User: The target is a DUF3168 domain-containing protein from Lichenihabitans psoromatis.

Target sequence: MIEPTYALQVAMTAALKAGQGVGAPLFDRVPVTTPDPYVSLGDHRFVPAAADCLDRLGAVHSTLHVFSTAYGSKEARAIAGAIIDRLDHAVIDLGPDWGAIEIAFTGSRIVPEPDGKTSHVVITFTTLLDPA

Starting minibinder sequence: QHLNRRELAKALFRQFREDGADPESAFAVVVEAVRAMRQAPSRVTIRVTLELPDGRTVTHDVDYDPAFG

Here is the predicted structure of the unmutated complex.
Amino acid sequence: MIEPTYALQVAMTAALKAGQGVGAPLFDRVPVTTPDPYVSLGDHRFVPAAADCLDRLGAVHSTLHVFSTAYGSKEARAIAGAIIDRLDHAVIDLGPDWGAIEIAFTGSRIVPEPDGKTSHVVITFTTLLDPA
Amino acid sequence: QHLNRRELAKALFRQFREDGADPESAFAVVVEAVRAMRQAPSRVTIRVTLELPDGRTVTHDVDYDPAFG
């Protein structure tokens, strides 16, 4: 037991795909020729709460990226809103080794892209974990 | 109604968020409460205090019984 970020990514992906989805396909690693809109969700970083790590309490910091070339930022913002609605305070099942105490939206921002046409939204979450 | 450790931690987090704490500050103090709950041999009250960016100090008590998880 263990490194929890894969279990969290699986659970987040399930939450984002449920029902009508968020309006774009989800990728861990985005293929080079991927048409927009799309979401990248492969960036997770586990940070233990204590330096000694003996109790294995900690948080996962997750960064999701939305990309869209629709005119203006409306599509990217709508996808980002759907992501936030589904994940913020979501019930997360990480299997038998981990419990998620809470997942919280911690921020979003639009990042300018060099082409001047792509809307890129960066969305961050923190998930507090409590091992079994 | 008796809440287990994770339900209490979730409620505590949400209370600090309602008080105006940012998520990372709320998580930091909730982690310490969880650690205390995991170590408790019997029923305890855990007092958690957080100083907000505006200088206010907020305190919440958690009444935890390990018998319920």
């Amino acid at each position: 037991m263990i490194e929890p970020t894969y279990a969290l990514q699986v659970a987040m992906t399930a939450a984002l795909k449920a029902g009508q989805g968020v309006g774009a396909p989800l990728f861990d690693r985005v293929p080079v020729t991927t048409p927009d809109p799309y979401v990248s969700l492969g960036d997770h970083r586990f940070v233990p709460a204590a330096a000694d790590c003996l109790d294995r309490l900690g948080a996962v910091h997750s960064t999701l990226h939305v990309f869209s070339t629709a005119y203006g930022s409306k599509e990217a913002r709508a996808i980002a809103g759907a992501i936030i609605d589904r994940l913020d305070h979501a019930v997360i099942d990480l299997g038998p080794d981990w419990g998620a105490i809470e997942i919280a939206f911690t921020g979003s921002r639009i990042v300018p892209e060099p082409d001047g046409k792509t809307s890129h939204v960066v969305i961050t979450f923190t998930t507090l974990l409590d091992p079994a | 109604q008796h809440l287990n450790r994770r339900e209490l931690a979730k409620a505590l987090f949400r209370q600090f968020r309602e008080d105006g704490a940012d998520p990372e500050s709320a998580f930091a103090v909730v982690v310490e409460a969880v650690r205390a709950m995991r170590q408790a041999p019997s029923r305890v009250t855990i007092r958690v205090t957080l100083e907000l960016p505006d200088g206010r100090t907020v305190t919440h008590d958690v009444d935890y019984d390990p018998a319920f998880g």

All structures and binding outcomes here are computational predictions, and none has been measured.

The first candidate is Glu32Ala, in the binder's second helix, where the glutamate makes no steady target contact. What happens?

Advisor: Predicted affinity is about the same. Alanine makes no steady contact either, so this position probably contributes little. The starting sequence remains the working design.

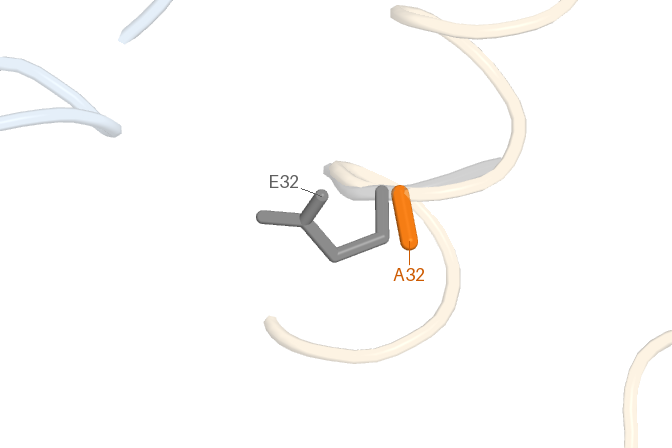
Glu32Ala, with no target residue near enough to draw; close-ups show old side chains in gray, new ones in orange and target residues in blue. Here and below, any dashes link polar atoms that lie close in one sampled model; some don't hold up in repeat predictions, and the text doesn't count them.

User: Arg6, in the binder's first helix, lies against target Gly99, Ile101 and Asp130, forming a salt bridge and a backbone hydrogen bond with that aspartate. What does Arg6Glu do?

Advisor: It is expected to reduce affinity. Glutamate only grazes target Gly99 and Asp130, and like charges probably repel where opposite ones paired. Arg6 stays.

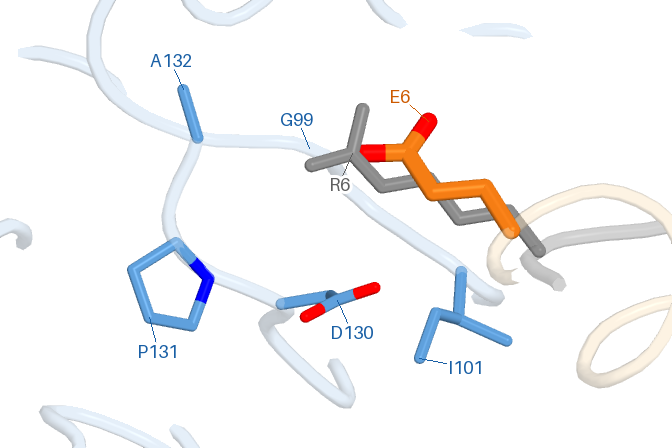
Arg6Glu beside target Gly99, Ile101 and Asp130.

User: What about Arg6Leu with Phe27Ile? Besides Arg6's salt bridge, this replaces a second-helix ring resting on target Glu102, Ala104, Thr126 and Leu128.

Advisor: Predicted affinity falls sharply, and the binder cannot be placed reliably. Leucine cannot form the salt bridge, a plausible cause, but either mutation could be responsible. Neither is kept.

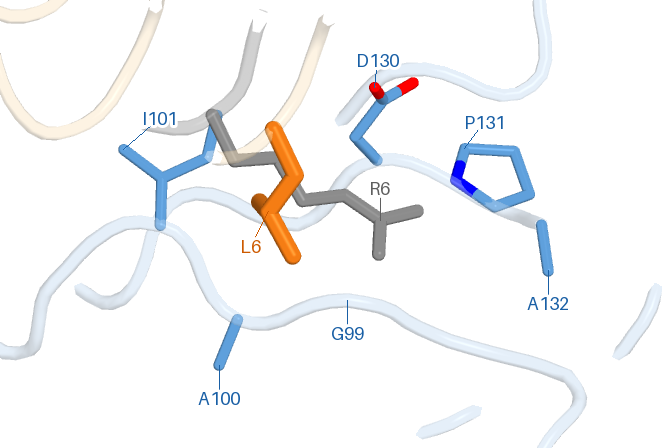
Arg6Leu near target Gly99, Ile101 and Asp130.

User: The binder's neighboring Arg5 also forms a salt bridge with target Asp130. How does Arg5Met fare?

Advisor: It is expected to be a much weaker binder, with no dependable bound arrangement. Methionine is long but uncharged, which suggests that positive charge near the aspartate matters in this design. Arg5 is retained.

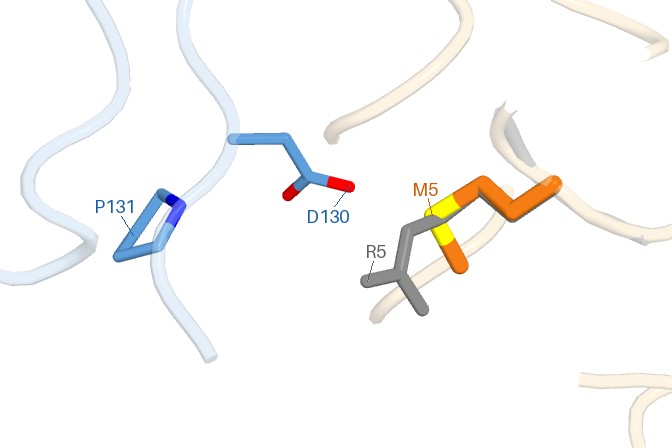
Arg5Met laid onto the earlier design's pose, near target Asp130 and Pro131.

User: Suppose Phe27His is paired with Arg35Glu. Phe27 covers the target patch around Leu128, and Arg35, further along the second helix, forms a salt bridge with target Asp55.

Advisor: The pair is predicted to weaken binding greatly and is dropped. The binder's placement becomes uncertain. Putting an acid opposite target Asp55 is a likely problem, though histidine's share cannot be separated out.

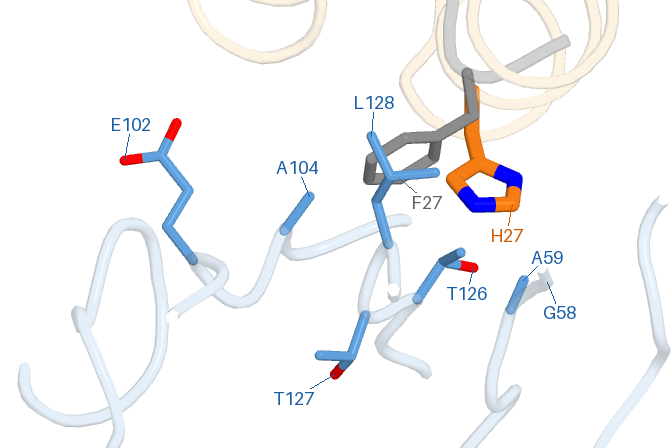
Phe27His among target Glu102, Ala104, Thr126 and Leu128.

User: And Phe27Glu alone, replacing the ring that touches target Glu102, Ala104, Thr126 and Leu128?

Advisor: Predicted affinity rises, and this becomes the working design. Glu27 meets target Ala59, His61 and Leu128, and hydrogen bonds to the histidine. Binder Phe13 now reaches target Leu128, although binder Val31 loses that contact and Arg38 loses its salt bridge to target Asp130. The new hydrogen bond may help, or removing the ring may simply let the helices settle better.

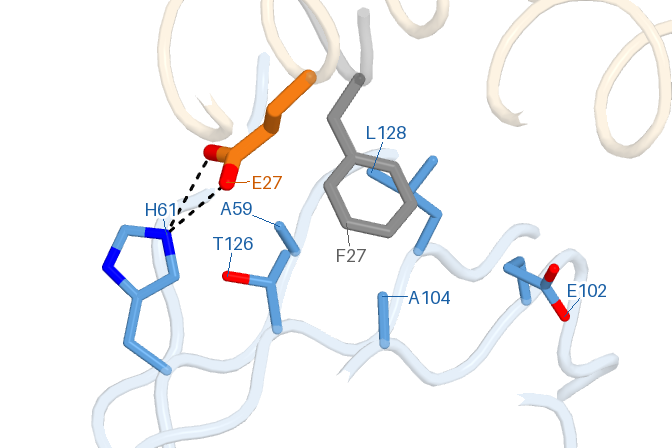
Phe27Glu with target Ala59, His61, Thr126 and Leu128.

User: Arg6 now touches target Gly99 and Ile101, pairs with Asp130 and hydrogen bonds to the Pro131 backbone. Binder Val30, in the second helix, touches target Leu128. What follows from Arg6Tyr with Val30Tyr?

Advisor: Predicted affinity is far lower, so both are discarded. The binder shifts: Tyr6 hydrogen bonds to target Asp55 and leans on Leu57 and Pro131, while Tyr30 meets target Leu57 and Ile101. Binder Lys10 picks up a salt bridge to target Asp130, but Ala9 and Val31 lose hydrophobic contacts. Added bulk, lost charge or both may displace the helices.

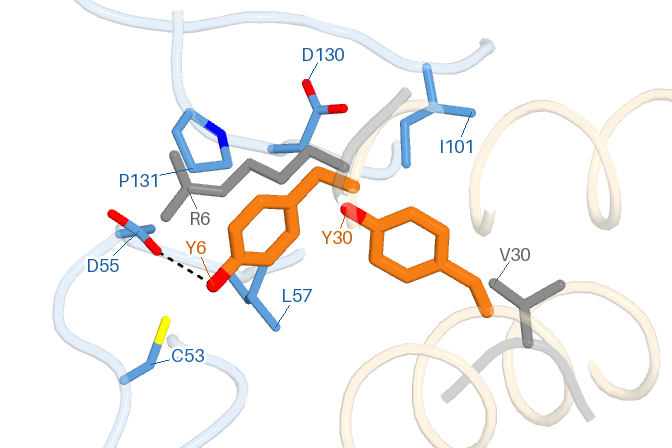
Arg6Tyr and Val30Tyr, with the old binder laid onto the new pose, near target Asp55, Leu57, Ile101 and Asp130.

User: In the second helix, Pro23 rests on target Thr106, and Val31 on target Ala49 and Leu57. What about Pro23Ser with Val31Leu?

Advisor: Together they are expected to enhance affinity, and both join the working design. Ser23 hydrogen bonds to target Thr126, and Leu31 lies against target Ala49 and Gly58. Binder Arg17 also gains a hydrogen bond to the backbone of target Phe105. Serine's hydroxyl and leucine's longer reach could each help, but neither is isolated.

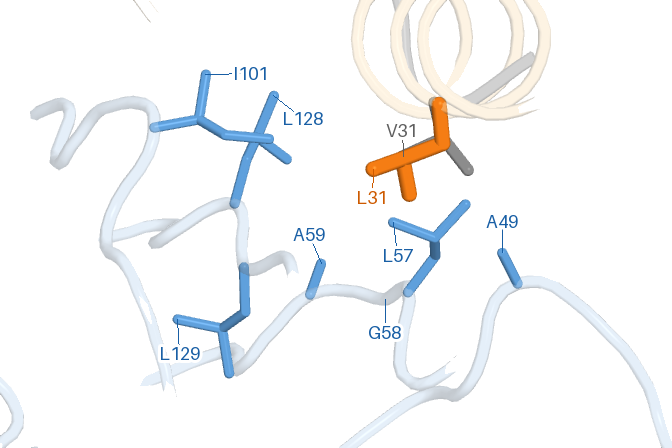
Val31Leu beside target Ala49, Leu57 and Gly58.

User: Arg5 now only brushes target Asp130, while Arg6 keeps its salt bridge there and its neighboring contacts. What do Arg5Lys and Arg6Val do together?

Advisor: Predicted affinity drops steeply, leaving no trustworthy placement, and both arginines stay. Lysine preserves the charge, so the short, uncharged valine is the likelier cause, though that is an inference.

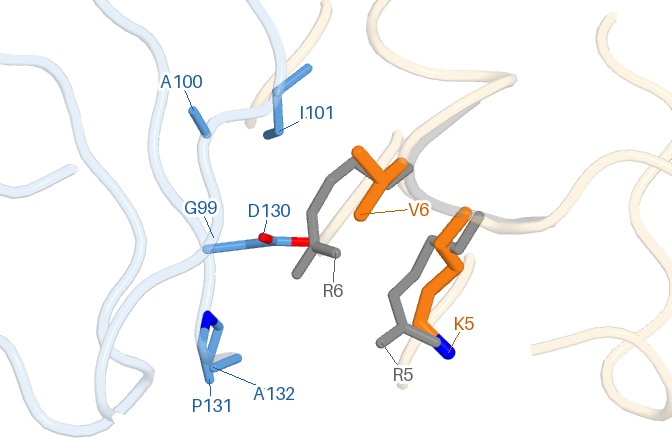
Arg5Lys and Arg6Val laid onto the earlier design's pose, near target Ile101, Asp130 and Pro131.

User: Lys10, in the first helix, lies along target Ile101 and Glu102. Glu27 touches target Ala59 and Leu128 and hydrogen bonds to His61. How does Lys10Arg with Glu27Ala compare?

Advisor: It is expected to be a stronger binder and becomes the working design. Arg10 keeps lysine's contacts and adds a hydrogen bond to the backbone of target Ile101. Ala27 touches only target Leu128, and binder Glu24 gains a salt bridge with target Arg45. Credit cannot be divided, but Glu27's hydrogen bond appears dispensable, suggesting that shedding the ring mattered earlier.

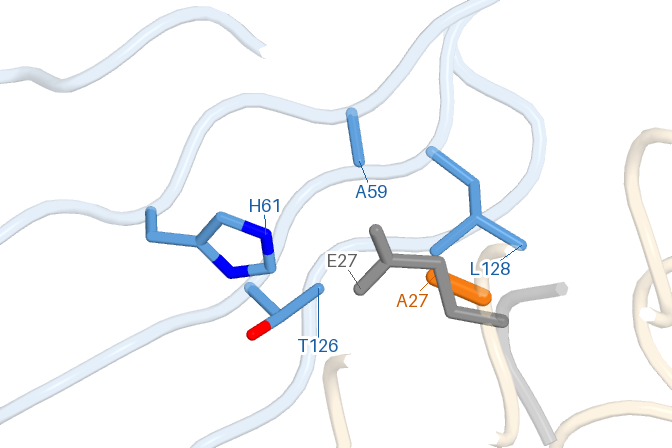
Glu27Ala near target Ala59, His61 and Leu128.

User: Binder Leu31 sits against target Ala49 and Gly58. What is the effect of Leu31Phe?

Advisor: Predicted affinity is essentially unchanged, and leucine stays. The ring additionally reaches target Leu57 and Leu128, while binder Glu24 loses its salt bridge to target Arg45. The site seems to have room for a larger hydrophobic group, but gains and losses may cancel.

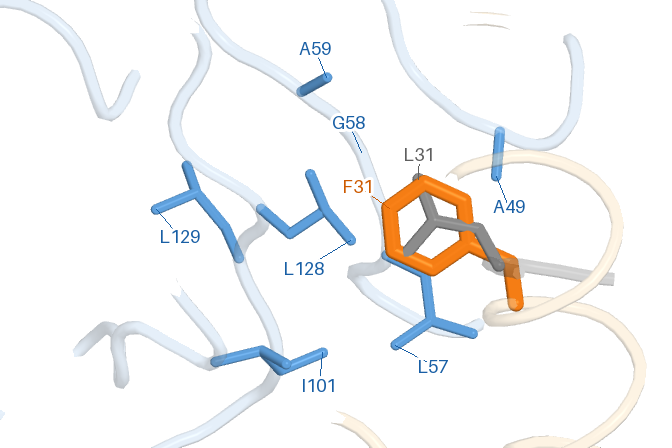
Leu31Phe among target Ala49, Leu57, Gly58 and Leu128.

User: Arg17, in the first helix, hydrogen bonds to the backbone of target Phe105, and Ala27 touches target Leu128. What about Arg17Ala with Ala27Val?

Advisor: Predicted affinity falls, so the pair is set aside. Ala17 makes no steady contact, while Val27 still touches target Leu128. Binder Ser23 loses target Thr126, and binder Arg14 loses a hydrogen bond to target His89. Branched valine may crowd its site, or the shortened residue 17 may be responsible.

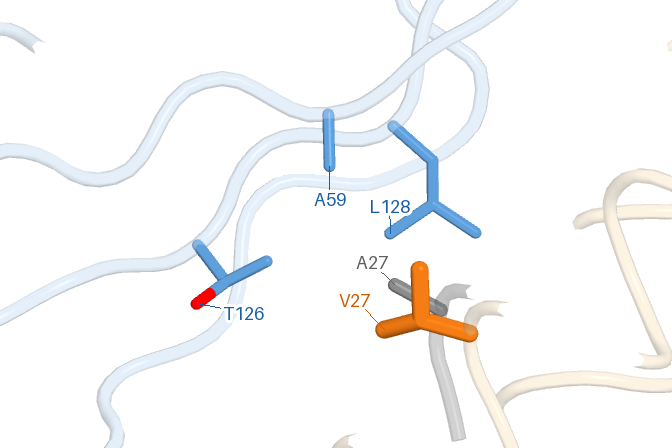
Ala27Val near target Ala59, Thr126 and Leu128.

User: Consider Arg10Lys with Leu31Lys. Arg10 hydrogen bonds to target Ile101's backbone and touches Glu102, while Leu31 covers target Ala49 and Gly58.

Advisor: This is predicted to weaken binding severely, with no reliable bound structure, and is not adopted. Earlier designs accommodated Lys10, so a charge on the nonpolar patch under residue 31 is the more probable cause.

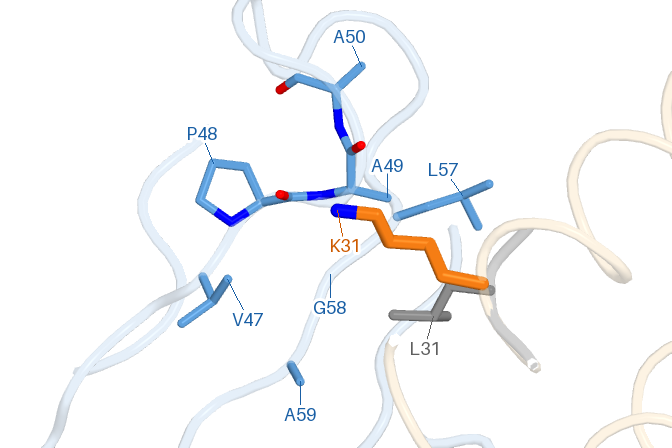
Leu31Lys laid onto the earlier design's pose, near target Ala49, Leu57 and Gly58.

User: What does Arg17Leu do alone, given that arginine's hydrogen bond to the backbone of target Phe105?

Advisor: Predicted affinity holds about level, and the working design keeps Arg17. Leucine just skims target Ala104. Binder Phe13 gains contact with target Thr126 as Ser23 loses it. Both Arg17's and Ser23's hydrogen bonds therefore seem expendable, which casts some suspicion on Val27 in the earlier pair.

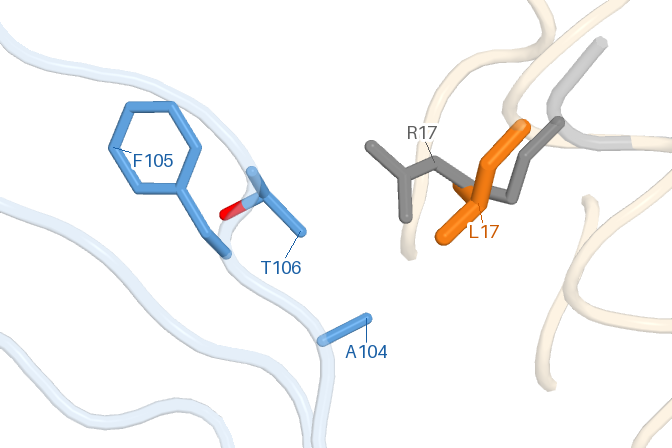
Arg17Leu beside target Ala104, Phe105 and Thr106.

User: Phe13, in the first helix, rests on target Glu102 and Leu128, and Ser23 hydrogen bonds to target Thr126. How about Phe13Asp with Ser23Pro?

Advisor: The combination is expected to reduce affinity greatly and is left behind. Asp13 touches only target Leu128, and Pro23 returns to target Thr106. Earlier designs tolerated that proline, so the likelier problem is swapping a large ring for an acid near target Glu102.

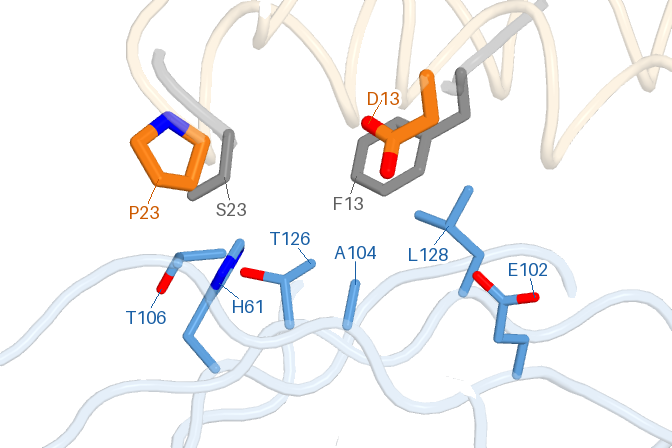
Phe13Asp and Ser23Pro with target Glu102, Thr106, Thr126 and Leu128.

User: Binder Phe13 and Ala27 both touch target Leu128, with Phe13 also meeting target Glu102. What happens with Phe13Val and Ala27Phe?

Advisor: Predicted affinity is much lower, and neither is carried forward. Val13 hardly reaches its former partners, while Phe27 lies on target Thr126 and Leu128. Binder Ala9 loses target Ile101, and binder Ser23 loses target Thr126. A ring at 27 apparently cannot stand in for one at 13, and may itself crowd the interface.

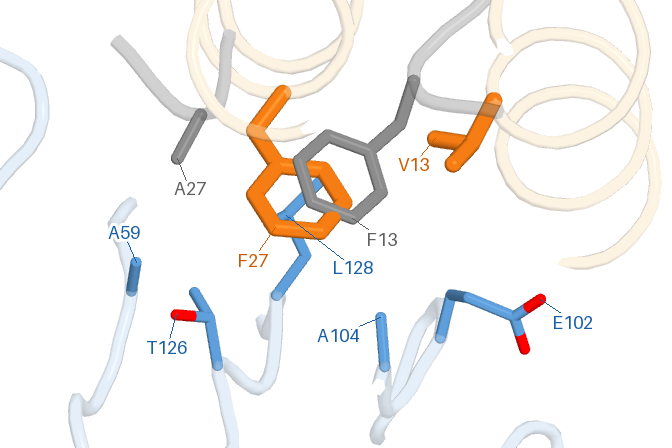
Phe13Val and Ala27Phe near target Glu102, Ala104, Thr126 and Leu128.

User: And Phe13Leu alone, at that same contact with target Glu102 and Leu128?

Advisor: It is expected to be a far weaker binder, so Phe13 stays. Leucine touches the same target residues, so its own contacts do not explain the drop. Binder Ala9, Arg14 and Ser23 lose contacts, suggesting that the broad, flat ring helps seat both helices.

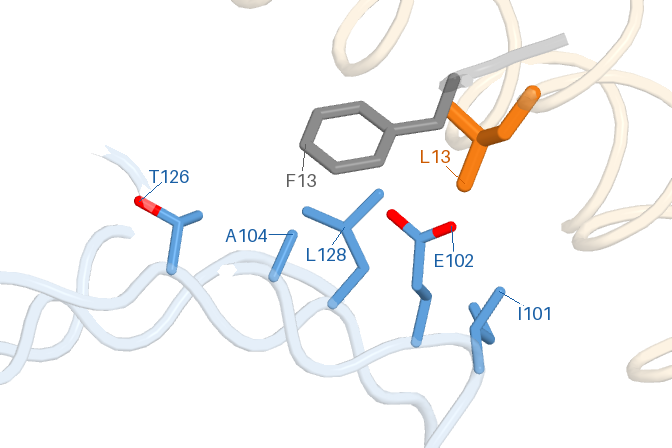
Phe13Leu among target Ile101, Glu102 and Leu128.

User: Which design is best overall, and what does this target want?

Advisor: The best is the working design, which differs from the start by Lys10Arg, Pro23Ser, Phe27Ala and Val31Leu. Its predicted affinity is far higher, and its interface is modelled confidently.

Final sequence: QHLNRRELARALFRQFREDGADSESAAAVVLEAVRAMRQAPSRVTIRVTLELPDGRTVTHDVDYDPAFG

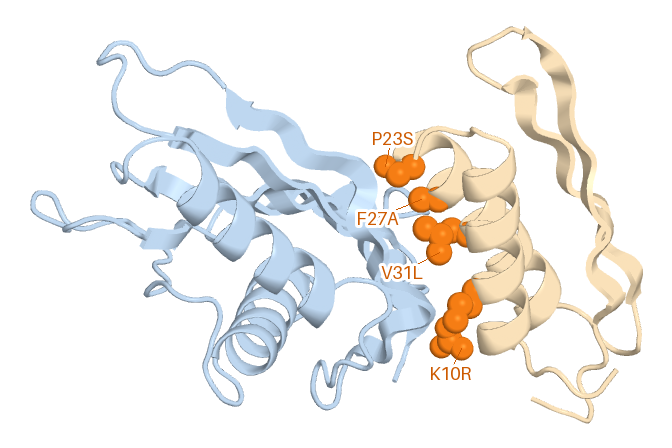
The final complex, with the target pale blue, the binder pale orange and side chains differing from the start as orange spheres.

The predictions favor two helices lying across the target's strands, with a hydrophobic center. That means phenylalanine at binder position 13 against target Glu102 and Leu128, a small residue such as alanine at 27, and leucine or phenylalanine at 31 over target Ala49 and Gly58. Binder Ala9, Val30 and Val34 add contacts with target Ile101, Leu128 and Leu57, respectively.

Around this center, they favor positive charge facing the target's acids. The clearest case is binder Arg6 at target Asp130, with Arg5 worth keeping beside it. Binder Arg14 pairs with target Glu102 and binder Arg35 with target Asp55, though neither was changed alone. Binder Arg10 and Ser23 supply hydrogen bonds, but each arrived with another mutation. Positions 17 and 32 look more forgiving.

The predictions argue against shrinking Phe13, removing the charge at 5 or 6, or restoring phenylalanine at 27. Less certainly, since these came in pairs, they disfavor an acid at 35, tyrosine at 30 and lysine at 31.